The target is cysteine dioxygenase from Thermomonosporaceae.

Target sequence: MVPDLTMRGQDDPHGRTITARPPTVGQLAARVRDLAARPSDWWRRVVFDDAGPVHVPLDAPDGVRLWLTTWPPGHGATVHGQVSTLLAGELAEVAIAADGVTERPLRANRVRVHGGPQTLTNPGPAFAVSLHAA

Starting binder sequence: MKKLHVMVPSKYAKKKGEPFHPLLYDPDDPGTNAVVPVKGLEYSSLEDLKEKLKERFGAESDKDLLEKLAKKAGINPENYDELVFEEVN

Predicted structure:
């Protein structure tokens, strides 16, 4: 195991800036995976609004943004997070290709890493819930 | 034999007038997770809750309640034999 001296950025006397380092994608994925595995830790925080998706911030360490999004049936939105997972219900990712629009269903509790925004829709009959981190 | 779990807040955890949205889930299949909003529901025990849910969904039996809740949640009721209610503090 290689020691990660960059995690200690404050050891240089001339560089004594104490800043929180941004989380790695792996750290975000691990946090999302852990929370997704324990529904008792998130299910009460869900907020429902028939008018459209709702984003609910969750407590997280400094430098981590963590939130739930609820999705009424038939509604969609573009979400900006580095990591996400589907917690409940159904969601599909909308992709625009040269020859049309495709919708790809998401698998529950599969952690996904994103290089940019995702457009998601709820094709199912119930509210969907997703978890996001950045 | 196959159980669909219904997670609800205990009477000690639920404040009067809070939104009520039980979580339906299968411990062996996280793809089953579904949250079902139920407006204006207050209850004093799991037995009271079950009867009020039957009334709200027009269910004539525990099996009929399973079918109606699962359908509302987008879950295939044929995969399950009974509901199991769980309170969480």
């Amino acid at each position: 195991m290689v020691p990660d001296l960059t995690m200690r950025g404050q050891d240089d006397p001339h560089g004594r800036t104490i800043t929180a380092r941004p989380p790695t994608v792996g750290q975000l994925a691990a946090r999302v995976r852990d929370l997704a595995a324990r529904p008792s830790d998130w299910w009460r925080r869900v907020v429902f609004d028939d008018a459209g998706p709702v984003h609910v911030p969750l407590d997280a360490p400094d430098g981590v943004r963590l939130w739930l999004t609820t999705w009424p049936p038939g509604h969609g939105a573009t979400v900006h997070g580095q990591v996400s997972t589907l917690l409940a219900g159904e969601l599909a990712e909308v992709a625009i290709a040269a020859d049309g629009v495709t919708e790809r269903p998401l698998r529950a509790n599969r952690v996904r890493v994103h290089g940019g925004p995702q457009t998601l829709t709820n094709p199912g009959p119930a509210f969907a819930v997703s978890l996001h981190a950045a | 034999m196959k159980k669909l779990h219904v997670m609800v807040p205990s009477k000690y955890a639920k404040k009067k007038g809070e939104p009520f949205h039980p979580l339906l889930y299968d411990p062996d299949d996280p793809g089953t997770n579904a949250v079902v909003p139920v407006k204006g529901l207050e209850y004093s025990s799991l037995e009271d809750l079950k009867e009020k849910l039957k009334e709200r969904f027009g269910a004539e039996s525990d099996k009929d309640l399973l079918e109606k809740l699962a359908k509302k949640a987008g879950i295939n009721p044929e995969n399950y034999d009974e509901l199991v209610f769980e309170e969480v503090n």

Every structure and binding effect described here is a computed prediction, not a measurement.

## Variant 1: L23Y, V35E

Bearing the L23Y and V35E substitutions, the binder is predicted to bind far less strongly than the starting design, which remains the reference. Originally, the binder's strand residue Leu23 rests against target Pro39 and Trp43, and its Val35 against target Phe48. The variant cannot be placed reliably, so its contacts are unknown. A bulky ring or a negative charge may fit this nonpolar surface poorly.

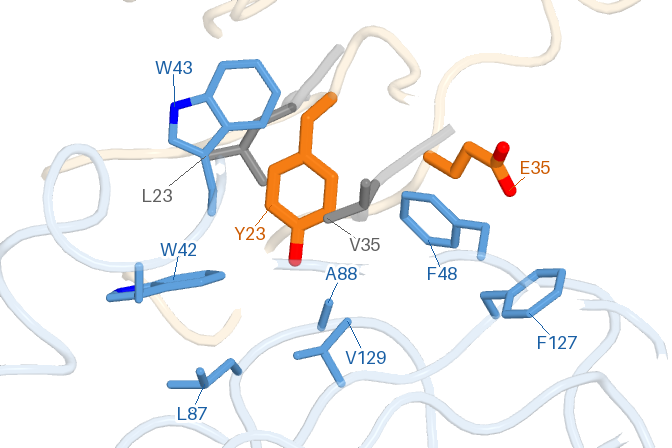
L23Y and V35E near target Trp43 and Phe48, with old side chains gray, new ones orange and target residues blue. Throughout, dashed lines are the polar contacts of just the one model drawn; the discussion ignores those that don't recur across predictions.

## Variant 2: G31D, N33L, K39Q

Once the loop substitutions G31D, N33L and K39Q are introduced, predicted binding becomes weaker, and the reference stands. Binder Asn33 hydrogen-bonds to the backbone of target Leu87. Leucine reaches target Trp42, but its side chain cannot make that bond. Binder Asp31 presses closer to target Ala108, and Gln39 gives up a glancing contact with target Asp50. The lost bond may contribute, but the three effects are not separated.

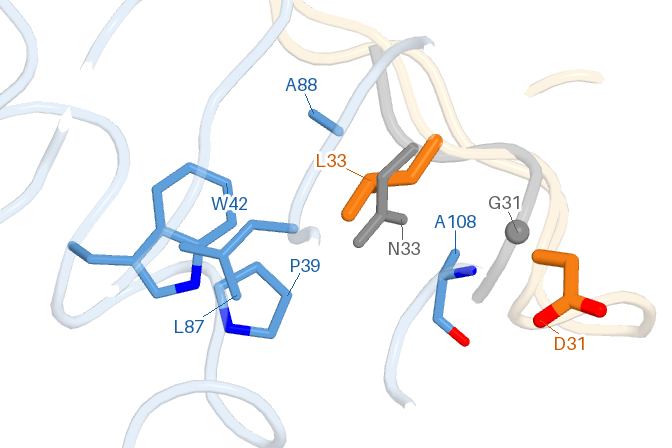
N33L and G31D with target Trp42, Leu87, Ala88 and Ala108.

## Variant 3: A34M

For A34M, the prediction is weakened binding relative to the reference, so alanine stays. On the binder's third strand, Ala34 only grazes target Ala88 and Gly89. Methionine settles against Gly89 and the binder shifts, gaining contacts with target Phe127 while its Leu23 leaves target Pro39 and its Pro37 leaves target Phe48. The longer side chain may push the sheet into a poorer fit.

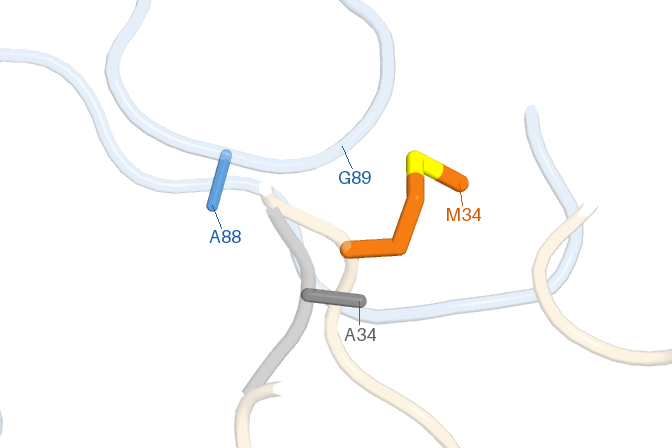
A34M beside target Ala88 and Gly89.

## Variant 4: H21Q

For the H21Q variant, the predicted strength of binding grows. On the binder's second strand, His21 lies against target Phe48 and hydrogen-bonds to the backbone of target Trp43. Glutamine keeps the Phe48 contact and bonds to the backbone of target Val46 instead. Its flexible amide may meet this stretch of backbone more comfortably than a rigid ring does. This variant becomes the reference.

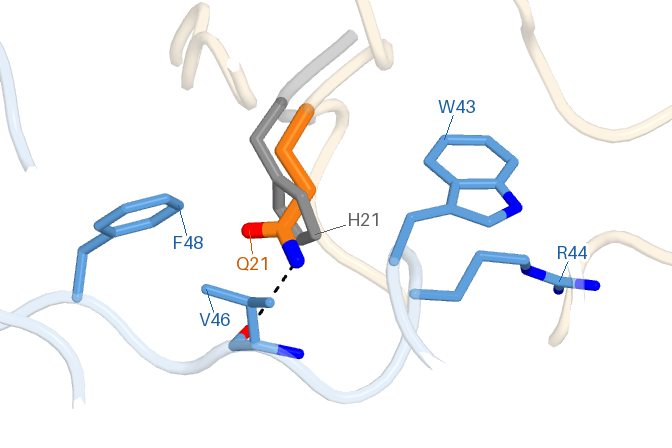
H21Q with target Trp43, Val46 and Phe48.

## Variant 5: L23Y, N33I, V35I

With L23Y, N33I and V35I in place, predicted binding falls sharply, and none is kept. Binder Tyr23 retains leucine's partners, and Ile35 adds target Val46. Binder Ile33 gains nonpolar contacts with target Pro39 and Trp42 but loses the hydrogen bonds to the target backbone at Leu87 and Gly89. Extra hydrophobic contact apparently fails to offset a loosened loop or a crowded position 23.

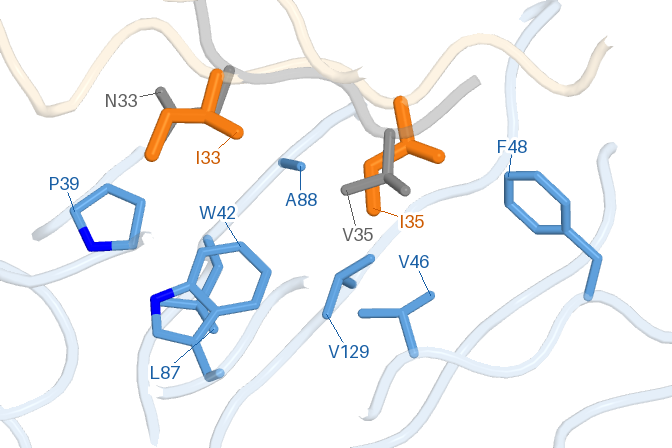
N33I and V35I with target Pro39, Trp42, Val46, Phe48 and Leu87.

## Variant 6: V8S, A13P

Bearing V8S and A13P, the binder is expected to bind much less strongly, leaving the reference unchanged. Binder position 8 only brushes target Trp43 as either residue. In the binder's first helix, Ala13 makes a backbone hydrogen bond to target Arg44, which proline loses. The binder shifts, breaking the salt bridge from its Glu18 to Arg44 and the bond from its Gln21 to target Val46. Proline may distort the helix, or serine may weaken the first strand.

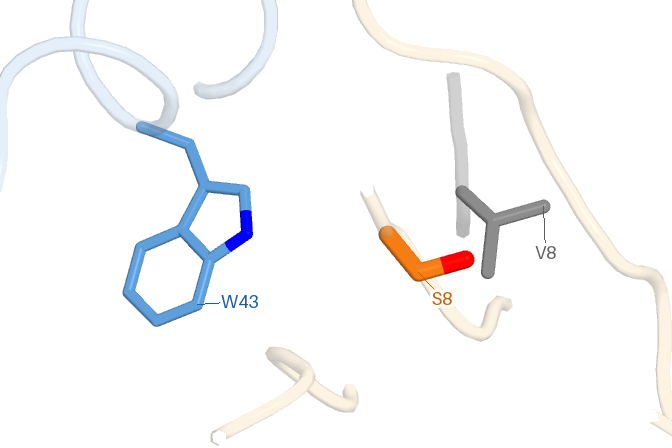
V8S beside target Trp43.

## Variant 7: M7V

Once M7V is introduced, the design becomes a far weaker binder in the prediction, so methionine stays. On the binder's first strand, Met7 lies against target Trp43, which the shorter, branched valine scarcely reaches. Farther away, binder Asn33 loses its hold on target Ala88 and Gly89, and binder Val35 leaves target Trp42. Methionine's reach seems to help seat the whole sheet.

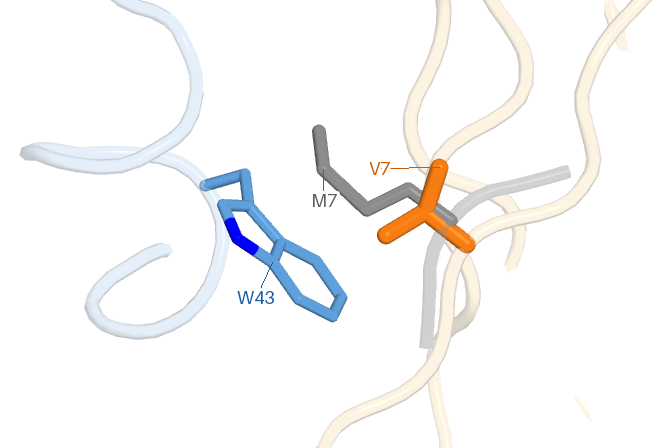
M7V beside target Trp43.

## Variant 8: E18K, V35I

For E18K with V35I, the prediction is improved binding, and the pair enters the reference. The charge reversal in a binder loop trades a salt bridge with target Arg44 for one with target Asp50. Where binder Val35 met target Trp42 and Phe48, the larger isoleucine meets Trp43, Phe48, Ala88 and Phe127, plausibly filling this hydrophobic patch better. The binder shifts, bringing its Met7 onto target Pro39 and costing its Gln21 the bond to target Val46. Neither substitution can be credited alone.

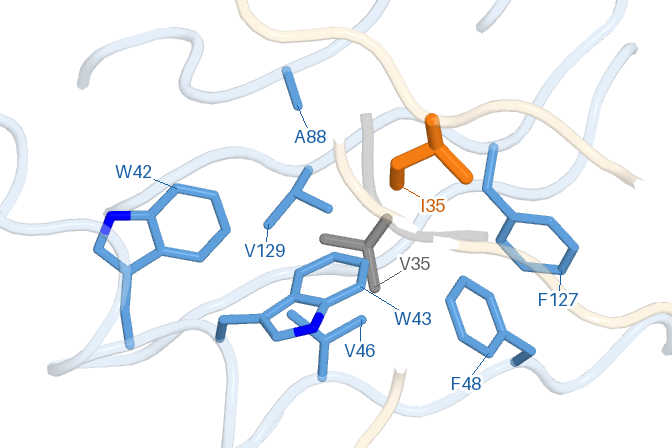
V35I among target Trp42, Trp43, Phe48, Ala88 and Phe127.

## Variant 9: Q21N, L23R, A34I

For the variant with Q21N, L23R and A34I, computed binding strength shrinks greatly, and the reference holds. Beforehand, binder Gln21 contacts target Phe48, Leu23 contacts target Trp42 and Trp43, and Ala34 skims target Gly89. No dependable arrangement emerges for the variant. A charge beside the tryptophans is a plausible cause, as are a shorter amide at 21 and added bulk at 34.

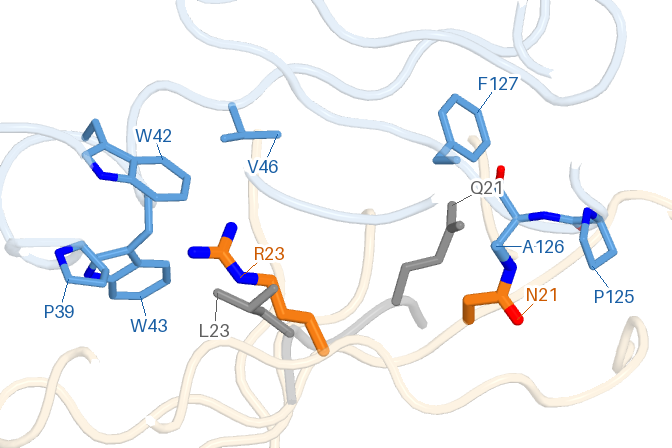
L23R and Q21N with target Pro39, Trp42, Trp43 and Phe127.

## Variant 10: P9S, Y12Q, P22L

With P9S, Y12Q and P22L in place, predicted binding rises, and all three are carried forward. In the binder's first helix, Tyr12 has no lasting target contact, whereas glutamine lies against target Phe48. Binder positions 9 and 22 stay marginal to the interface. Target Trp43 gains contact with binder Gln21, and its hydrogen bond with the binder backbone moves from Val8 to Met7. The gain could reflect the new Phe48 contact, more regular strands without the prolines, or both.

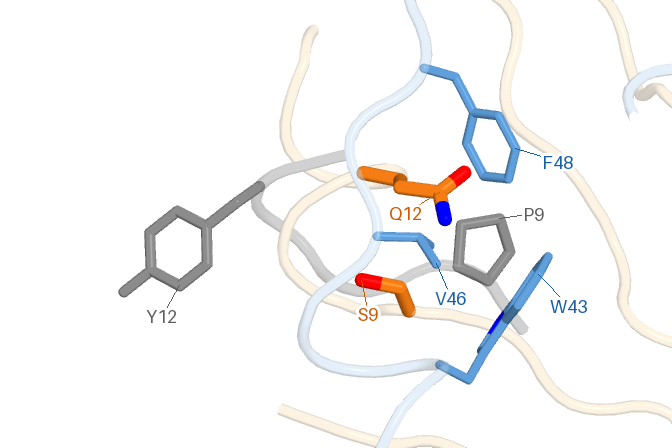
Y12Q and P9S with target Trp43, Val46 and Phe48.

## Variant 11: V88Y

Bearing V88Y, the binder is predicted to bind less strongly, so valine is retained. On the binder's fourth strand, Val88 nestles against Ser40, Trp43 and Arg44 of the target helix. Tyrosine keeps only Ser40. Its long ring probably cannot tuck in where the compact valine fits.

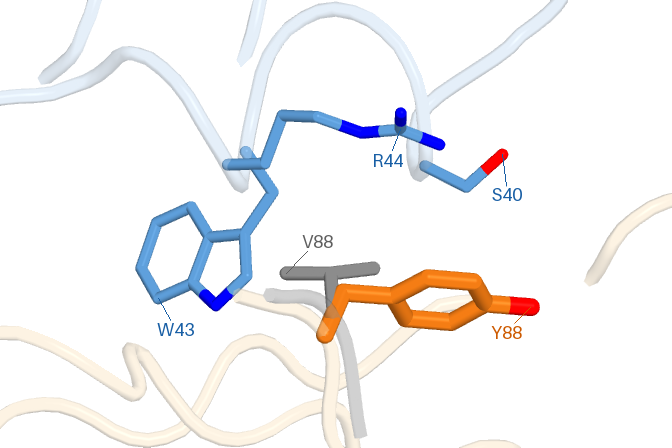
V88Y with target Ser40, Trp43 and Arg44.

## Variant 12: Q12W, L23V

Once Q12W and L23V are introduced, modelled binding becomes far weaker, and both are dropped. In the reference, binder Gln12 meets target Phe48, and binder Leu23 meets target Trp42 and Trp43. The variant's placement is too uncertain for its contacts to explain the loss. Tryptophan may be too large for its site, or valine too short for its own.

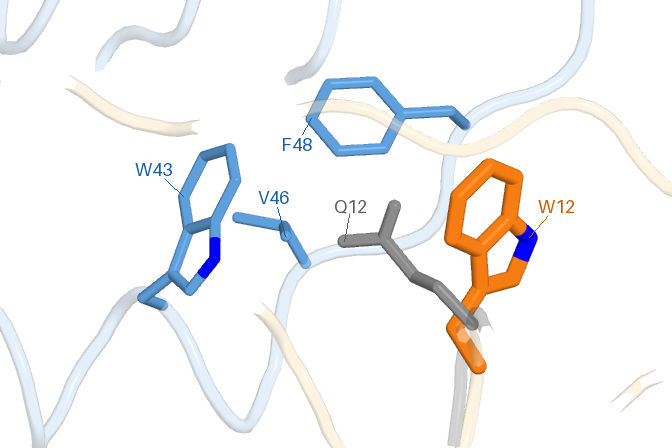
Q12W, with the variant overlaid on the earlier design's pose, near target Trp43, Val46 and Phe48.

## Variant 13: Q12W, L22Y, L23I

For Q12W, L22Y and L23I together, the prediction is greatly weakened binding, and the reference stays. Binder Trp12 loses target Phe48 and only grazes Val46. Binder Tyr22 remains peripheral, and Ile23 keeps both target tryptophans. Elsewhere, binder Ile35 parts from target Phe127, and binder Val88 from target Ser40. Both variants containing Q12W fare badly, which suggests a poor fit for the large ring, but both also replace Leu23.

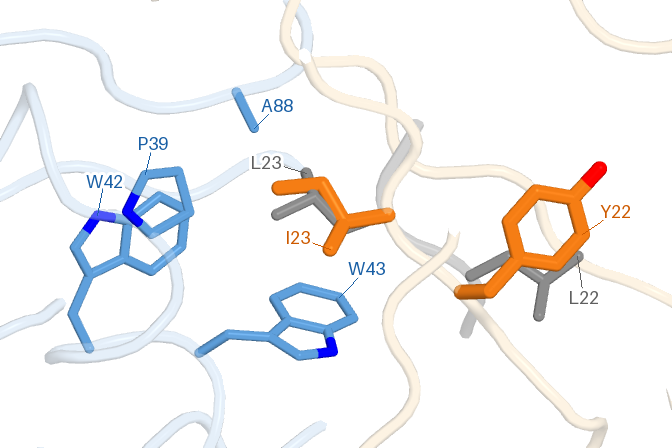
L23I and L22Y with target Pro39, Trp42, Trp43 and Ala88.

## Variant 14: N33S, N89M

For the variant with N33S and N89M, predicted binding strength persists at about the same level, and the reference is not replaced. Binder Ser33 loses the hydrogen bond to target Leu87 but keeps the contact with Ala88 and the backbone pairing with Gly89. The binder's last residue only brushes target Arg44 either way. The Leu87 bond thus appears dispensable here, so its loss alone may not explain the earlier results with leucine or isoleucine at 33.

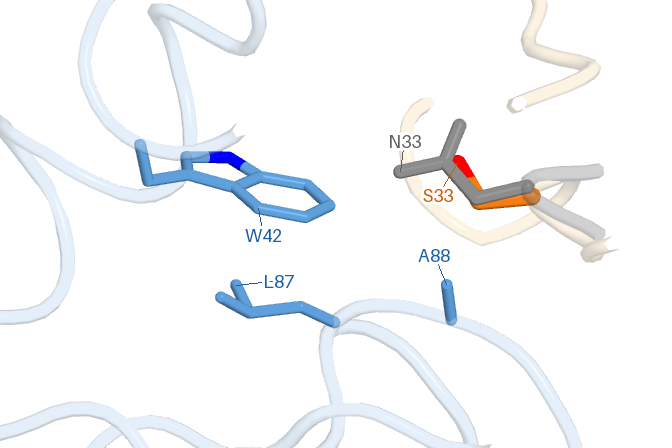
N33S with target Trp42, Leu87 and Ala88.

## Variant 15: V8L, Q21F, G31F

With V8L, Q21F and G31F in place, computed binding falls steeply, and none is adopted. Binder Leu8 remains at the fringe of target Trp43, and Phe21 keeps glutamine's target partners, Trp43, Phe48 and Phe127. Binder Phe31 meets target Arg107, replacing faint contacts with Ala108 and Asn109. These contacts do not explain so large a loss, though crowding or reduced loop flexibility is possible.

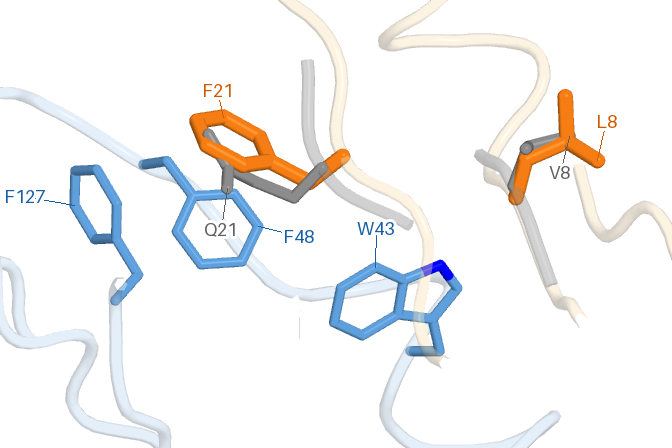
Q21F and V8L with target Trp43, Phe48 and Phe127.

## Variant 16: Q12D, Y25N

Bearing Q12D and Y25N, the binder is predicted to bind far less strongly, and the reference stands. Binder Gln12 contacts target Phe48, and Tyr25, on the binder's second strand, contacts target Pro39. Neither replacement holds a stable contact. Binder Met7 also loses target Pro39, Ser40 and its backbone bond to Trp43. The short polar side chains probably fall short of these nonpolar rings, and new contacts from binder Ser9 and Pro37 do not appear to compensate.

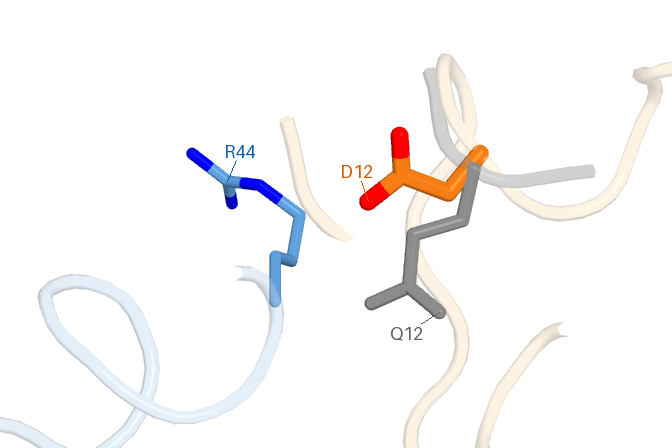
Q12D near target Arg44, with the old binder overlaid on the new pose.

## The resulting design

The best design overall is variant 10, which carries P9S, Y12Q, E18K, H21Q, P22L and V35I. It is predicted to bind far more strongly than the starting design, and its interface is modelled with confidence.

Final binder sequence: MKKLHVMVSSKQAKKKGKPFQLLLYDPDDPGTNAIVPVKGLEYSSLEDLKEKLKERFGAESDKDLLEKLAKKAGINPENYDELVFEEVN

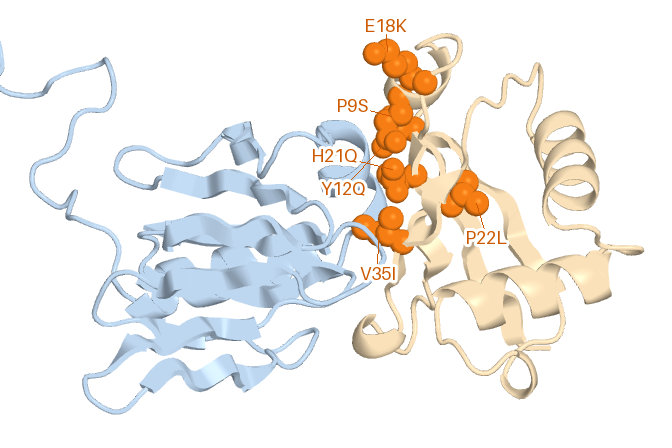
The whole final complex, with the target pale blue, the binder pale orange and side chains that differ from the start as orange spheres.

## What this target wants

The predictions favor a binder sheet that covers the target's Pro39, Trp42, Trp43, Phe48 and Phe127 with closely fitted, mostly nonpolar side chains. Single substitutions give the clearest preferences: a long, flexible Met7 and a compact Val88 against the target helix, glutamine over histidine at 21, and a small Ala34 beside target Gly89.

Combined substitutions support, less directly, binder Leu23 on the tryptophans, Ile35 in the aromatic patch, Tyr25 on target Pro39 and Gln12 on target Phe48. They also suggest a small polar residue at binder position 33, asparagine or serine, whose backbone pairs with target Gly89. Binder Lys18 and the removal of the strand prolines at 9 and 22 accompany predicted gains, though their own contributions are unresolved.

The predictions disfavor shortening binder residue 7 or enlarging 34 or 88. They also disfavor the combinations that replace Leu23, put an acid at 12 or 35, make 33 hydrophobic, or introduce large rings at 12, 21 or 31. On this hydrophobic surface, matching the size and shape of each site appears to matter more than adding nonpolar bulk.